Substitutions in a minibinder against a bacterial SCP domain

The target was an SCP domain-containing protein from the Terrabacteria group. Its site ran along the strand from S66 to A74, with surrounding loops and helices.

Target sequence: MLAQVVVLTNREREKAGLAPLGVDPMLCAAADAHSRDMAARDFFAHTSPDGRTVSDRVTALGYRYSRVAENIAAGQTTAEEVVTGWMNSPGHRANILIPQLRQIGVGHATGGEYGTYWTQVFGTQL

Starting binder, 66 residues: RRPDDRPLFFDSILIEPRRNADGSLRIRVVVESDVRVGNLRAVVRVVAVLDAGRLTVRVRASIHRQ

Predicted structure:
Amino acid sequence: MLAQVVVLTNREREKAGLAPLGVDPMLCAAADAHSRDMAARDFFAHTSPDGRTVSDRVTALGYRYSRVAENIAAGQTTAEEVVTGWMNSPGHRANILIPQLRQIGVGHATGGEYGTYWTQVFGTQL
Amino acid sequence: RRPDDRPLFFDSILIEPRRNADGSLRIRVVVESDVRVGNLRAVVRVVAVLDAGRLTVRVRASIHRQ
């Protein structure tokens, strides 16, 4: 499921003439933790209830960036549904298609009010 | 099998810090929320730029049938 999110995301980048993103374990750890947190504490936001953002999550893991982006989604149950949904949302598509991105991490969790939570973290590492 | 009226939620953020030519800091943040419930879609986009201590914010919102 998560590998398919990466494959589908890189397929969209290839269609736009962009280089594929490499999976980064720090970004995956950040994305996984955020998805689990949203499900466990039943919230849907980039900012956790304790005030941490995607910037805080990736830097705590040692990822230093010139650019970081995050897409989240709730309610989707397949990789195709979530990636299609992001690509049909102009701001989310814009994140996926940032030419300078180099790495991606993905996360998924079940639970909470909406049943599913998905996180896609992108970066340009220093 | 999913019900057709299941709510779907999407949210995005982009954070871009960089230095201006004079050495001052510029941070651009773009946030977008996209919520789909039944045949309705609501989209909110916020662009905030902090540039050398000055903050500008632009907000756009829409509700559509889909």
């Amino acid at each position: 499921m998560l590998a398919q999110v990466v494959v589908l995301t890189n397929r969209e980048r290839e269609k736009a003439g962009l280089a594929p993103l490499g999976v980064d374990p720090m970004l995956c750890a950040a994305a996984d933790a955020h998805s689990r947190d949203m499900a466990a504490r039943d919230f849907f936001a980039h900012t956790s209830p304790d005030g941490r953002t995607v910037s805080d999550r990736v830097t705590a893991l040692g990822y230093r960036y010139s650019r970081v982006a995050e897409n989240i989604a709730a309610g989707q149950t397949t990789a195709e549904e979530v990636v299609t949904g992001w690509m049909n949302s102009p701001g989310h598509r814009a994140n996926i298609l940032i030419p300078q991105l180099r790495q991606i991490g993905v996360g998924h969790a079940t639970g909470g009010e909406y049943g599913t939570y998905w996180t896609q973290v992108f970066g340009t590492q220093l | 099998r999913r019900p057709d009226d299941r709510p779907l939620f999407f949210d995005s953020i982009l954070i871009e810090p960089r230095r201006n030519a004079d050495g001052s800091l510029r941070i651009r943040v773009v946030v977008e929320s996209d919520v789909r419930v039944g045949n309705l879609r609501a989209v909110v986009r916020v662009v905030a730029v902090l540039d050398a201590g000055r903050l500008t914010v632009r907000v756009r919102a829409s509700i559509h049938r889909q």

The binder's first strand paired with target V68, E70, I72 and A74 through backbone hydrogen bonds. All structures were predicted, and every binding outcome was computed from them rather than measured. Each round altered the template, meaning the best design so far.

Round 1 tried L8A in the binder's first strand, where leucine lay against target G75 and Q76. Introducing it left predicted affinity about unchanged, and the template stayed. Alanine only grazed target A74 and Q76, suggesting that the leucine's packing contributed little.

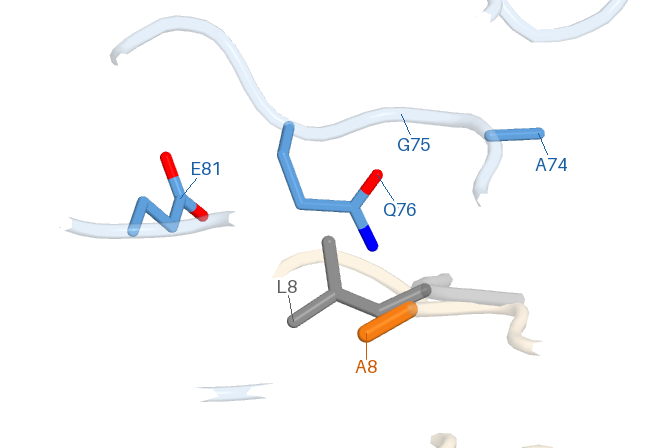
L8A beside target A74, G75 and Q76, with the old side chain gray, the new one orange and target residues blue. Only one of the repeated predictions is pictured each time, with dashes for its possible hydrogen bonds; some don't hold up in repeat predictions, and the text doesn't count them.

Round 2 paired P17F/D34L. Proline had touched target Y65, while the second-strand aspartate hydrogen-bonded to target S89. Once both were in the sequence, predicted affinity was lower, and they were dropped. The complex could not be modelled reliably, leaving the cause open.

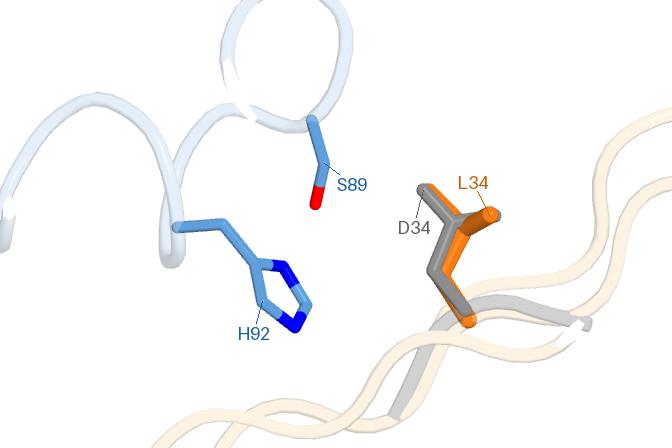
D34L near target S89 and H92.

Round 3 made I15N, where isoleucine rested on target V68 and paired with its backbone. For this variant, predicted binding weakened, and the template was kept. No dependable placement emerged, but a polar amide plausibly suited the valine's nonpolar surface poorly.

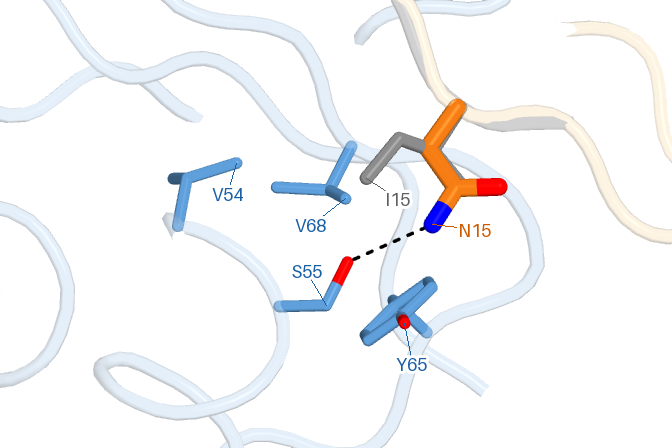
I15N with target V54, S55, Y65 and V68.

Round 4 tested E32V in the second strand, where glutamate hydrogen-bonded to target S89 and the G91 backbone. With valine in place, modelled binding roughly matched the template, which stayed. Valine still touched target G91 without those bonds, so they appeared dispensable.

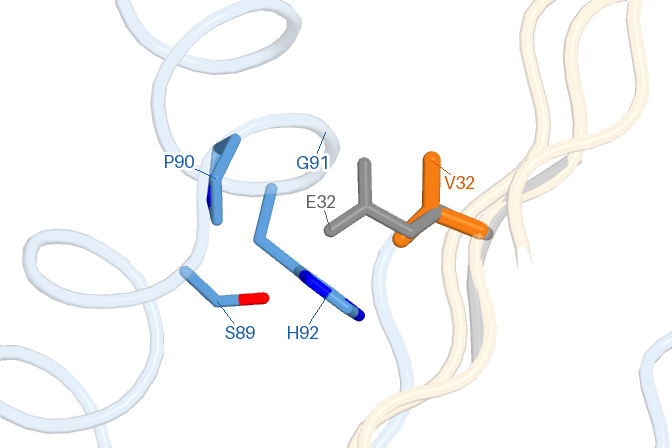
E32V beside target S89, P90, G91 and H92.

Round 5 made D11S. Aspartate had sat against target F44, H46 and I72, hydrogen-bonding to H46 and, through its backbone, to H46, I72 and H92. Introducing serine greatly increased predicted affinity, and this became the template. Serine kept all these contacts, although binder I13 lost a backbone bond to target H46. The contacts did not explain the gain, but a neutral group may have been cheaper to shield from water than a carboxylate.

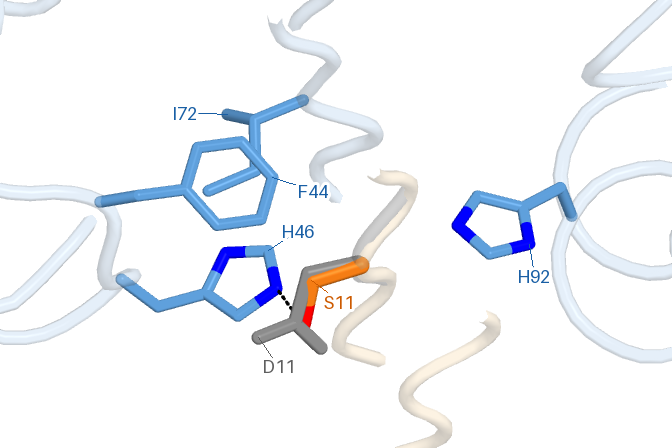
D11S among target F44, H46, I72 and H92.

Round 6 combined L8I/I15R, replacing the leucine on target G75 and Q76 and the isoleucine on target V68. Once these were present, predicted affinity was far lower, and both were discarded. No trustworthy complex was obtained. A charge facing the target's valine was a plausible cause, though L8I could not be excluded.

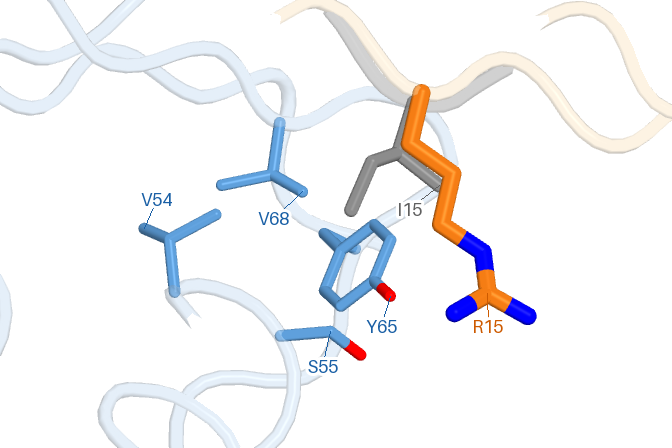
I15R with target V54, S55, Y65 and V68.

Round 7 tried L14I, where leucine lay on target R67 and I98. For this variant, computed binding strength fell, so leucine stayed. Isoleucine kept both neighbours and also reached target A69, leaving the loss unexplained by contacts. Branching nearer the backbone may have fitted less comfortably.

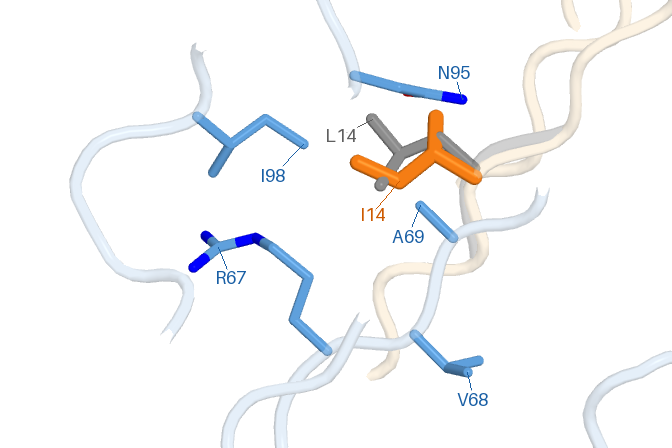
L14I beside target R67, A69 and I98.

Round 8 paired R36K/R41Q in the second and third strands. These arginines had hydrogen-bonded to the backbone of target G85 and N88, respectively. With the pair in place, predicted binding was weaker than the template's, and both arginines were retained. Lysine made no stable contact, glutamine only brushed target N88 and S89, and binder R6 lost a bond to the target G75 backbone. Arginine's reach and hydrogen-bond donors probably mattered at one or both positions.

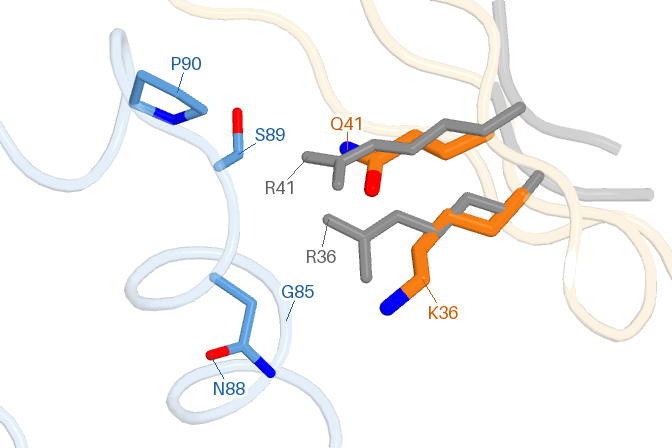
R36K/R41Q near target G85, N88 and S89.

Round 9 combined F10Y/E32S. Phenylalanine had nestled among target A73, Q76, G85, W86 and H92, while glutamate touched target G91 and bonded to its backbone. Introducing the pair increased predicted affinity, and both entered the template. Tyrosine preserved the ring's packing and added a hydrogen bond to target Q76, whereas serine only skimmed target G91 and H92. The new bond was a likely contributor, but this round could not separate the substitutions.

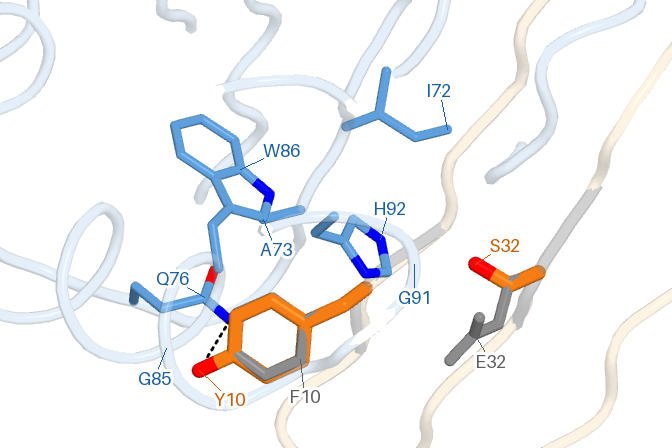
F10Y/E32S with target Q76, W86, G91 and H92.

Round 10 tested S11T/V46R. Serine had sat against target F44, H46 and I72, while the third-strand valine had no lasting target contact. Once both were included, predicted affinity was much lower, and neither was kept. Threonine reproduced serine's contacts, arginine made no steady ones, and binder I13 regained its bond to target H46. The cause was not evident, though threonine's branch might have crowded the site or arginine disturbed the binder's fold.

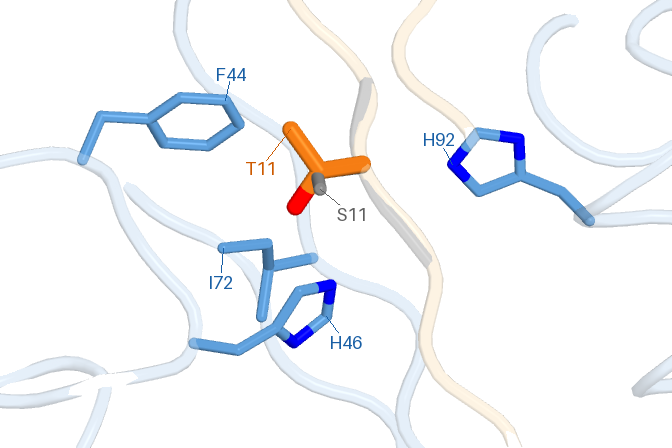
S11T among target F44, H46, I72 and H92.

Round 11 made F9Q, where phenylalanine lay against target F44, A74 and Y114. For this variant, predicted binding weakened, and the template stood. Glutamine kept the backbone bonds and gained a hydrogen bond to target Y114, but stopped packing against A74, while binder R6 lost its bond to target G75. A polar contact apparently could not replace a ring among these aromatic neighbours.

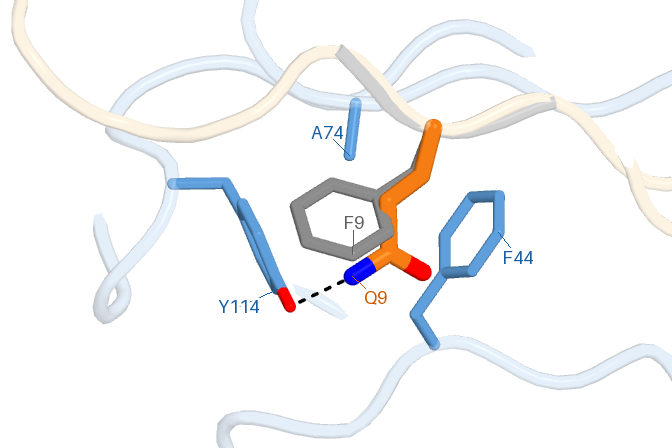
F9Q beside target F44, A74 and Y114.

Round 12 tried E16W, replacing a glutamate that lay against target R67 and formed a salt bridge with it. With tryptophan in place, predicted binding was stronger, and the variant became the template. The salt bridge was gone, but the indole rested on the arginine. Its broad face may have offered a cation–π interaction worth more than an ion pair competing with water.

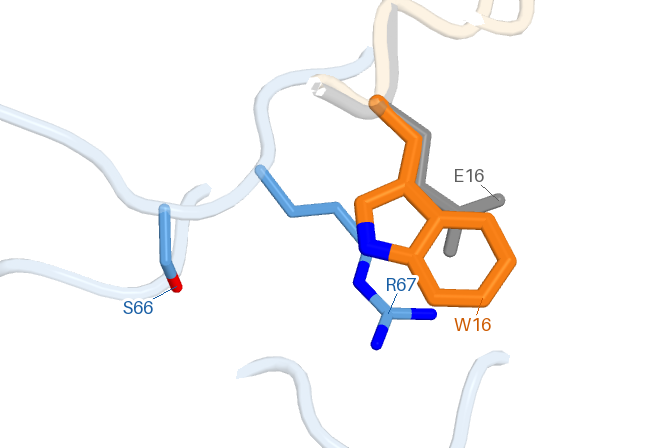
E16W next to target S66 and R67.

Round 13 paired Y10M/I13R. Tyrosine had occupied the pocket by target Q76 and W86, and isoleucine had lain on target H46 and E70. Introducing both sharply decreased predicted affinity, so they were dropped. Methionine lost target A73 and Q76, and arginine traded packing against target E70 for a hydrogen bond to T47. Binder F9 and R36 also lost their bonds to target Q76 and G85, respectively. A less well filled pocket probably contributed, although neither substitution was isolated.

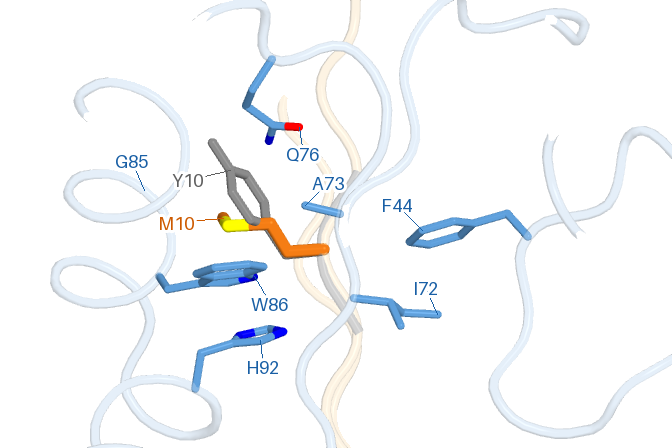
Y10M among target A73, Q76, G85, W86 and H92.

Round 14 combined F9Y/S11N. Phenylalanine had touched target F44, A74 and Y114, and serine's side chain had hydrogen-bonded to target H46. Once both were present, predicted affinity was essentially unchanged, and the template stayed. Tyrosine matched the old ring's contacts, while asparagine lost only the side-chain bond. Unless their effects cancelled, that bond seemed less important than keeping binder position 11 uncharged.

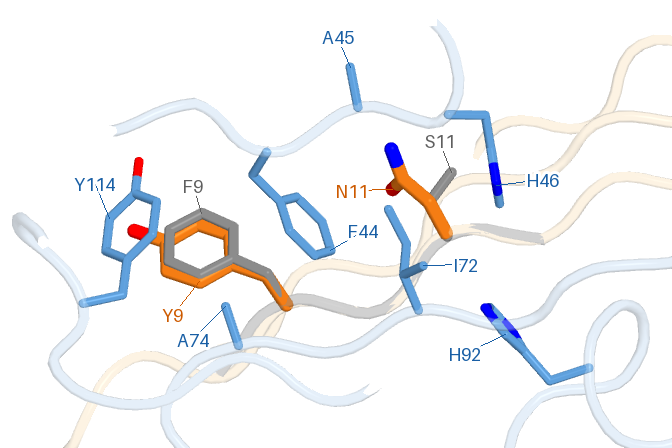
F9Y/S11N with target F44, H46, I72, A74 and Y114.

Round 15 made S32D, where serine lightly touched target G91 and H92. For this variant, computed binding strength declined, and serine remained. Aspartate lay against target G91 without a hydrogen bond. An unpartnered carboxylate may have been costly, whereas the earlier glutamate, which had performed like valine, could reach bonding partners.

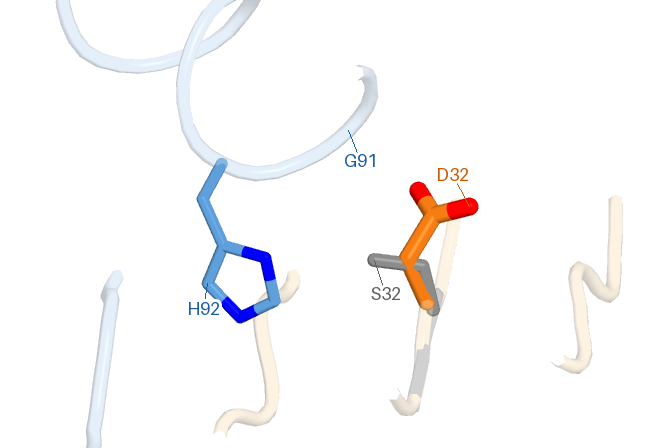
S32D beside target G91 and H92.

Round 16 tried Y10F, removing the hydroxyl from the tyrosine that hydrogen-bonded to target Q76. With phenylalanine in place, predicted binding was far weaker than the template's, and tyrosine was kept. The ring retained all its packing partners but lost that bond. This isolated the hydroxyl and suggested that tyrosine had driven the gain in round 9.

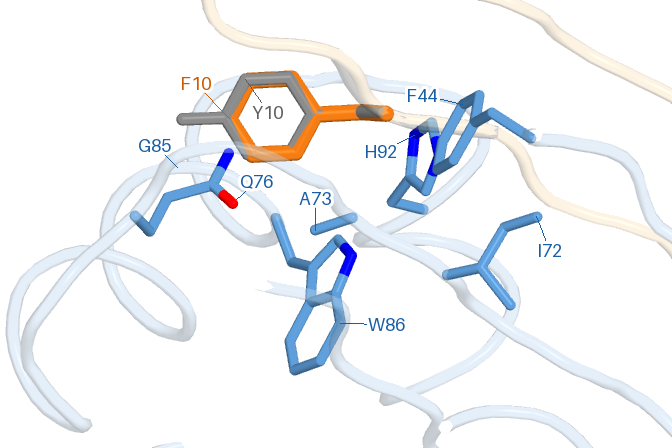
Y10F among target A73, Q76, G85, W86 and H92.

The best design carried F10Y/D11S/E16W/E32S. Its interface was modelled with confidence, and its predicted binding was far stronger than that of the starting binder.

Final binder: RRPDDRPLFYSSILIWPRRNADGSLRIRVVVSSDVRVGNLRAVVRVVAVLDAGRLTVRVRASIHRQ

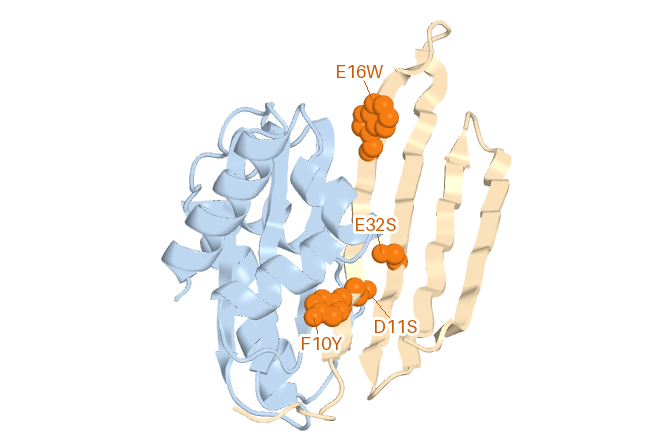
The whole final complex, with the target pale blue, the binder pale orange and side chains that differ from the start as orange spheres.

Overall, the predictions favored a binder strand paired along target V68 to A74, with binder positions 9 to 16 carrying the interface. They favored an aromatic ring at 9 beside target F44 and Y114, and tyrosine at 10 to fill the W86 pocket and bond to Q76. Position 11 suited a compact, neutral polar residue, with serine the best supported. Leucine was preferred at 14, isoleucine at 15 against target V68, and tryptophan at 16 against target R67. Isoleucine at 13 and the arginines at 36 and 41 seemed worth keeping, on evidence from paired substitutions only, while position 8 tolerated alanine. The predictions argued against aspartate at 11 or 32, polar side chains at 15, and giving up either the ring at 9 or the hydroxyl at 10.